The target was the serine protein kinase RIO from Thermoprotei, or possibly one domain of it: MVKLVEKIRMELNKHEIELLDIYRYNSSKGSGRTYDTFRVAYGGNVFLVKFDKVKEAMSLDEIVKRIVEEVGAK

The starting binder was this nanobody, numbered straight along its chain: EVQLQASGGGLVQPGGSLRLSCAASGITLSDYVVSWYRQAPGKQREVVATIWDDGEADYQDSVEGRFTISRDMAKNTVYLQMNSLKPEDTAVYFCNAINNRRGGREYWGQGTQVTVSS

Predicted structure:
Amino acid sequence: MVKLVEKIRMELNKHEIELLDIYRYNSSKGSGRTYDTFRVAYGGNVFLVKFDKVKEAMSLDEIVKRIVEEVGAK
Amino acid sequence: EVQLQASGGGLVQPGGSLRLSCAASGITLSDYVVSWYRQAPGKQREVVATIWDDGEADYQDSVEGRFTISRDMAKNTVYLQMNSLKPEDTAVYFCNAINNRRGGREYWGQGTQVTVSS
């Protein structure tokens, strides 16, 4: 069985995006909710893509589309 | 030339406090997302705290409530105030700056050692 993080990595690789890390933070503001930030590489640059949810609370498509848009990939 | 100068490490007893500084030259830190990372011997580097370019701060669960990241734009410096230190906080601490809005350029400072030991 393929883990969610490996599914995300495989889909990002189709867009020439390398998944470097996923950081799980607690917001210091009000909510106390846990959020994931993806650290990715594209075109020789590193990007941080902050979500307002943990990866398990989102679909694979939602995650990949947001990251592709953020780094400017096709 | 861009430089990030990390400082403020040292030896402290459990329950003690330290303040780390990351002073920048060659870039304006308000345009950057700045993070503190740490790496203990034999362990993978982990992010500890991030201050975003809009000034919001996020923390790893293990340090929330004990550490505070802040910035002083007049001094072009980011700080990590570390309170209630535990032996588990022992590591080399690094600062990192990424410009998400301009192609994701990344800069790293040299490490500063923090040792928490009785």

All structures and binding outcomes here were computed, and none was measured in an experiment.

The first mutant carried W52->Y in the binder's CDR2 and N100->V in its CDR3, and predicted affinity fell far below that of the starting design. W52 had rested against the target's T37, L48 and K50, while N100 had touched target L48 and hydrogen-bonded to its backbone. The mutant could not be placed reliably on the target, and the loss could not be divided between the two changes.

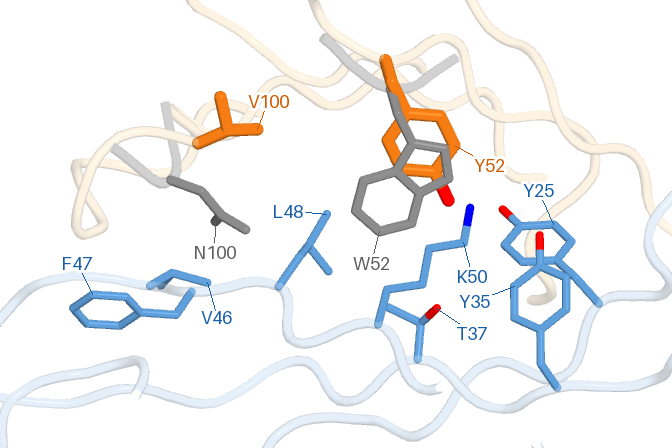
W52->Y and N100->V near target T37, L48 and K50, with old side chains in gray, new ones in orange and target residues in blue. Here and below, any dashes link polar atoms that lie close in one sampled model; the text counts only contacts that most of the models share.

Next came N100->L, which our model estimated left binding about the same. Leucine only grazed target L48, and its side chain could not supply asparagine's hydrogen bond. That bond was apparently dispensable in this setting, but with nothing gained, the starting design stayed.

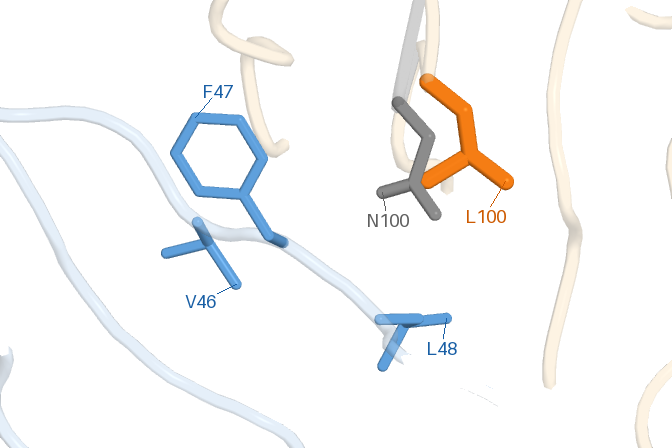
N100->L beside target V46, F47 and L48.

As a pair, G104->R and E106->W gave a mutant that, by prediction, may well have bound far less tightly than the starting design. In CDR3, G104 had shared a backbone hydrogen bond with target V46, and E106 had leaned on V46 while forming a salt bridge with target R39. No dependable pose emerged. Added bulk and the loss of a negative charge were both plausible causes.

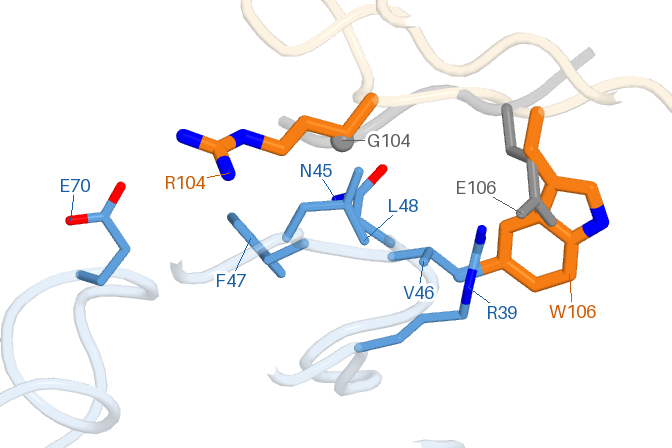
G104->R and E106->W near target R39, N45 and V46.

D58->I in CDR2, together with E106->A, strongly disfavored binding in the prediction. Binder D58 had lain against target Y25 and paired with K50, much as E106 had paired with target R39. The mutant had no trustworthy placement, but it had given up two acids that faced positive charges, which probably mattered.

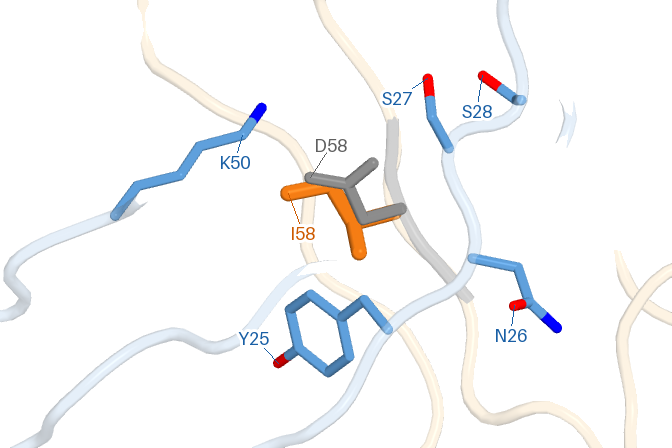
D58->I near target Y25 and K50, with the mutant laid onto the earlier design's pose.

Combining D58->I with G104->F produced looser predicted binding than the starting design. Isoleucine could not keep the salt bridge to target K50, and phenylalanine added a ring where the binder's backbone had met target V46. Once more the pose was too uncertain to show what either new side chain did.

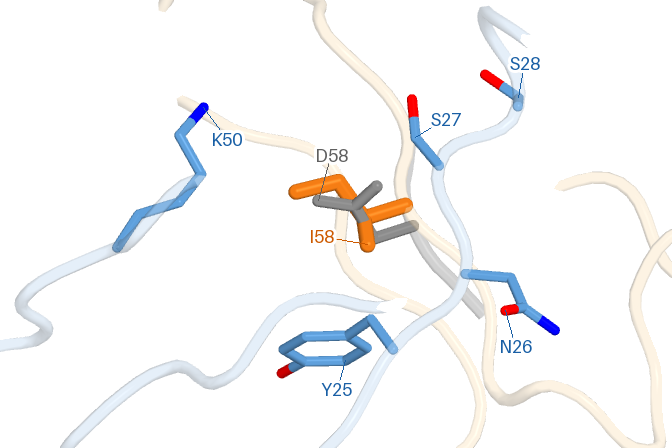
D58->I with target Y25, N26, S27, S28 and K50.

The next mutant carried D58->R and I98->V, and predicted affinity rose relative to the starting design. Arginine lay along the target's Y25, Y35 and K50 and reached the backbone of F51 with a hydrogen bond. In CDR3, the smaller V98 kept target V46 but let go of L48. Elsewhere, binder D54 took over the salt bridge to K50, while W52 and N100 traded their packing against L48 for target Y25 and F47, respectively. Arginine's reach may have helped, though neither change was tested alone. Both were carried forward in the best design so far.

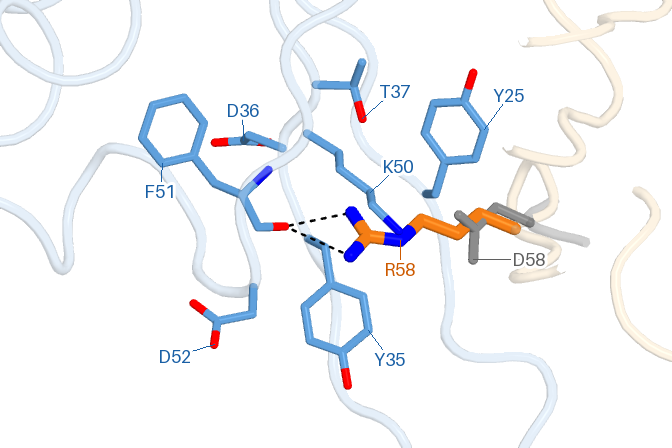
D58->R among target Y25, Y35, K50 and F51.

On that new background, our model estimated that D54->S with Y59->H, both in CDR2, diminished binding. Serine lost the salt bridge to target K50 and found no lasting partner. Histidine kept the backbone hydrogen bond to target N26 but lacked tyrosine's contact with S28. Either loss could have contributed.

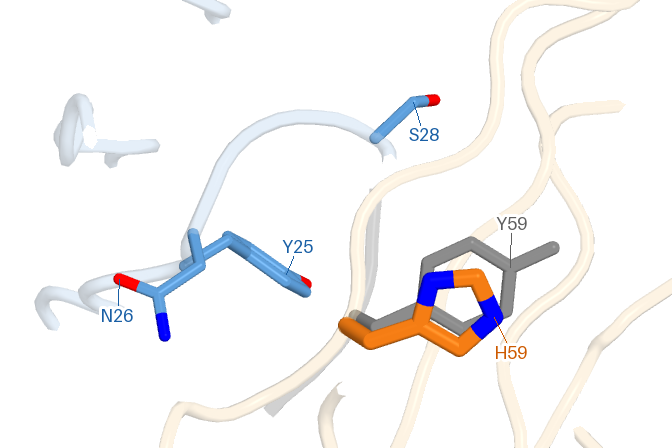
Y59->H beside target Y25, N26 and S28.

Taken alone, N100->T was expected to make the binder hold far less tightly than the best design so far. Asparagine had sat against target F47 and hydrogen-bonded to the backbone of L48, whereas threonine yielded no reliable pose. Being polar was evidently not enough, perhaps because threonine is shorter and branches right beside the backbone.

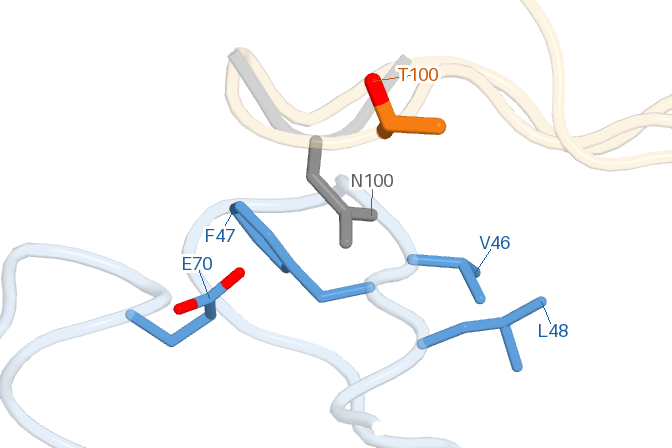
N100->T near target V46, F47, L48 and E70.

At the same CDR3 position, N100->I heavily disfavored predicted binding. The contacts with target F47 and L48 again gave way to an uncertain pose. Notice that leucine, of the same size, had been tolerated in the starting design. That hinted at a problem with branching at the beta carbon, although the backgrounds differed.

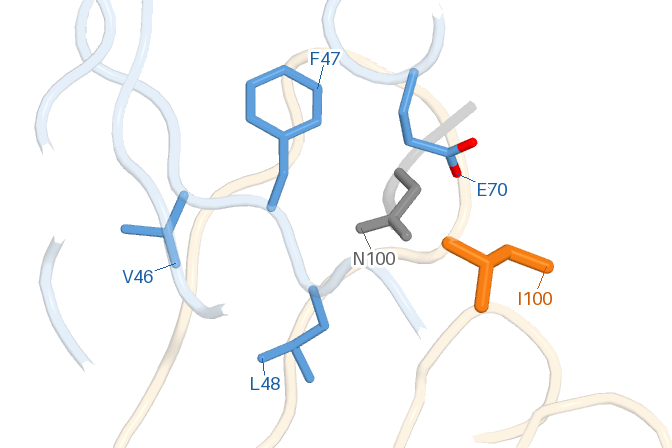
N100->I near target V46, F47, L48 and E70.

R58->L with Y59->L, compared with the best design so far, produced looser modelled binding. L58 still touched target Y25 and K50, but lost Y35 and the hydrogen bond to F51. L59 merely brushed target Y25 and N26, without tyrosine's backbone bond to N26 or its contact with S28. Binder D54 also lost its salt bridge, and W52 slipped from target Y25 back to L48, so the cost seemed spread across CDR2.

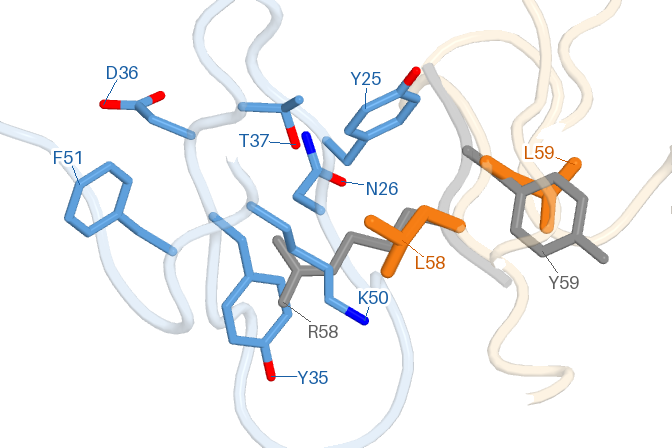
R58->L and Y59->L with target Y25, N26, Y35, K50 and F51.

Then came Y59->V with N100->I, and computed affinity dropped sharply against the best design so far. V59 preserved the backbone bond to target N26 but left S28, and binder E64 gained a hydrogen bond to N26. I100 held on to neither F47 nor L48 of the target. Since N100->I had been so costly alone, it could have explained this result too.

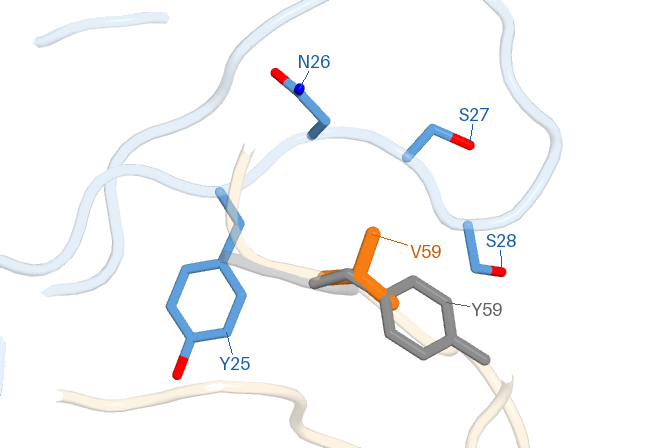
Y59->V beside target Y25, N26, S27 and S28.

For N100->V by itself, our model estimated greatly diminished binding. Valine made no stable contact where asparagine had engaged target F47 and L48, and the backbone of binder G103 lost its hydrogen bond to target N45. So another beta-branched residue appeared to disturb the neighboring stretch of CDR3 as well as its own site.

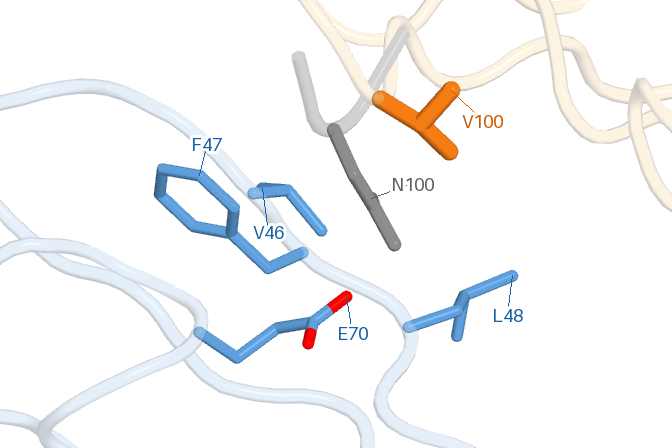
N100->V near target V46, F47, L48 and E70.

Taken alone, the E106->Y mutant was predicted to bind much less tightly than the best design so far. Tyrosine still rested on target V46 but could not form the salt bridge with R39. Farther away, binder Y37 lost its hydrogen bond to target Y23 and binder D61 its contact with N26, although the A57 backbone gained a bond to target S28. The likeliest reading was that position 106 needed its negative charge.

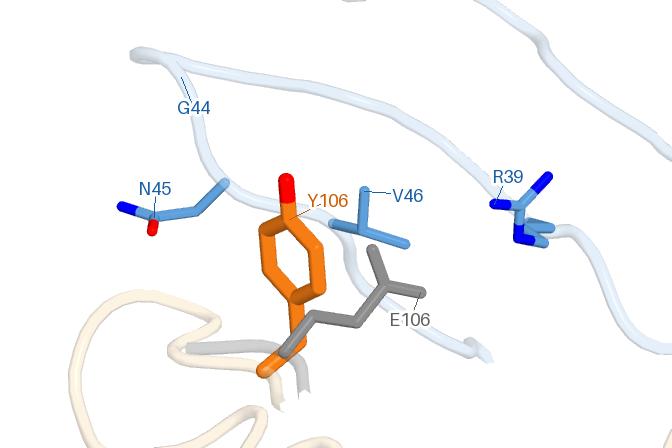
E106->Y with target R39, G44, N45 and V46.

A57->T in CDR2, alongside N100->V, strongly disfavored binding in the model. Position 57 exchanged a faint touch on target S28 for an equally faint one on S27. V100 only skimmed target L48, and the bond from binder G103 to target N45 vanished again. This resembled N100->V alone, so it told us little about threonine.

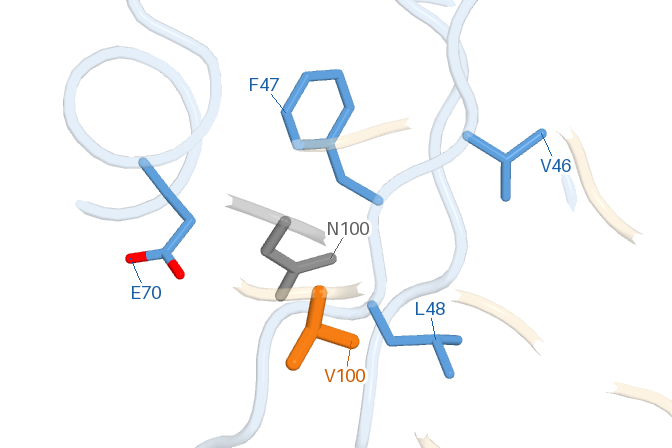
N100->V, from the mutant also carrying A57->T, near target V46, F47, L48 and E70.

R58->G, compared with the best design so far, produced far tighter predicted binding. Arginine's packing and its hydrogen bond to target F51 were gone, and glycine scarcely reached target Y25, N26 and Y35. The gains lay with its neighbors: binder W52 hydrogen-bonded to target Y35, and binder E56 hydrogen-bonded to target S27 and settled against K29. Meanwhile, binder D54 lost its salt bridge to K50, and D61 its contact with N26. Removing the side chain may have given CDR2 the room or flexibility to fit better as a whole. This became the best design so far.

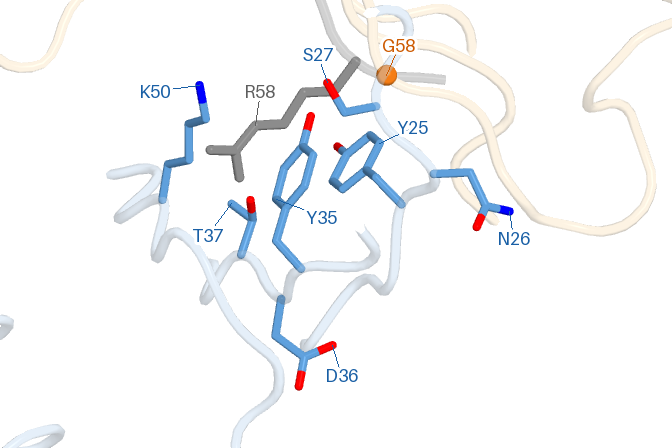
R58->G among target Y25, N26, S27, Y35 and K50.

With G58 in place, the binder received A57->W, and predicted affinity decreased steeply. Alanine had held target S28 through its own backbone, including a backbone-to-backbone hydrogen bond. Tryptophan bonded to S28 and lay against target K29, but that backbone pairing was lost. Binder E56 came away from S27 and K29, and W52 from target Y25. The large ring seemed to displace a loop that had fitted closely, and alanine was kept.

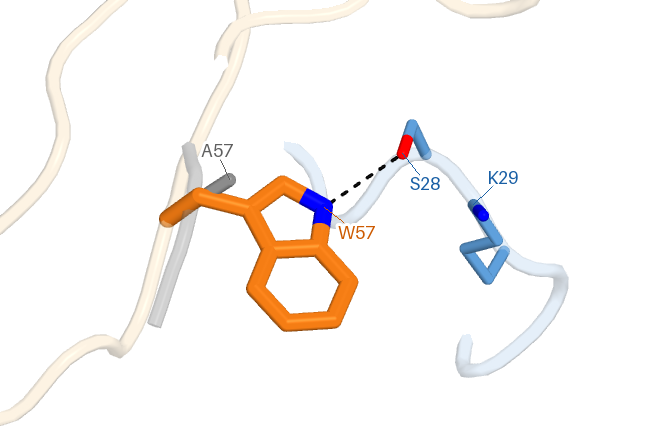
A57->W beside target S28 and K29.

The best design overall was therefore the R58->G mutant, which differed from the start by D58->G and I98->V and was predicted to bind far better, with a confidently modelled interface: EVQLQASGGGLVQPGGSLRLSCAASGITLSDYVVSWYRQAPGKQREVVATIWDDGEAGYQDSVEGRFTISRDMAKNTVYLQMNSLKPEDTAVYFCNAVNNRRGGREYWGQGTQVTVSS

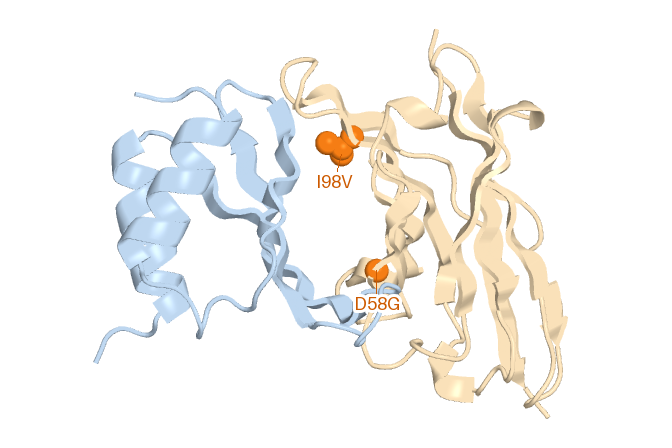
The whole final complex, with the target in pale blue, the binder in pale orange and the changes D58->G and I98->V marked by orange spheres.

So what did this target want from a binder? The predictions favored covering its strands with nonpolar and aromatic side chains: binder Y37 and V47 on target Y23, V47 and the hydrogen-bonding T50 on Y25, V33 and V98 on L48, and W52 across Y25, Y35, T37 and K50. Most of these positions were never varied, so their roles were read from the structure. Backbone hydrogen bonds secured both loops, from binder A57 and Y59 to target S28 and N26, and from binder G103 and G104 to target N45 and V46.

The predictions also favored acids opposite the target's positive charges, with binder E106 meeting R39 and binder E56 meeting R33 and K50. They favored a compact CDR2, with alanine at 57 and glycine at 58. At 100, nothing tried improved on asparagine, which ended up touching target F47 and hydrogen-bonding to E70 and the backbone of L48. The things to avoid were beta-branched residues at 100, loss of the acid at 106, a large ring at 57 and, less certainly because it was only tried alongside other changes, bulk at 104.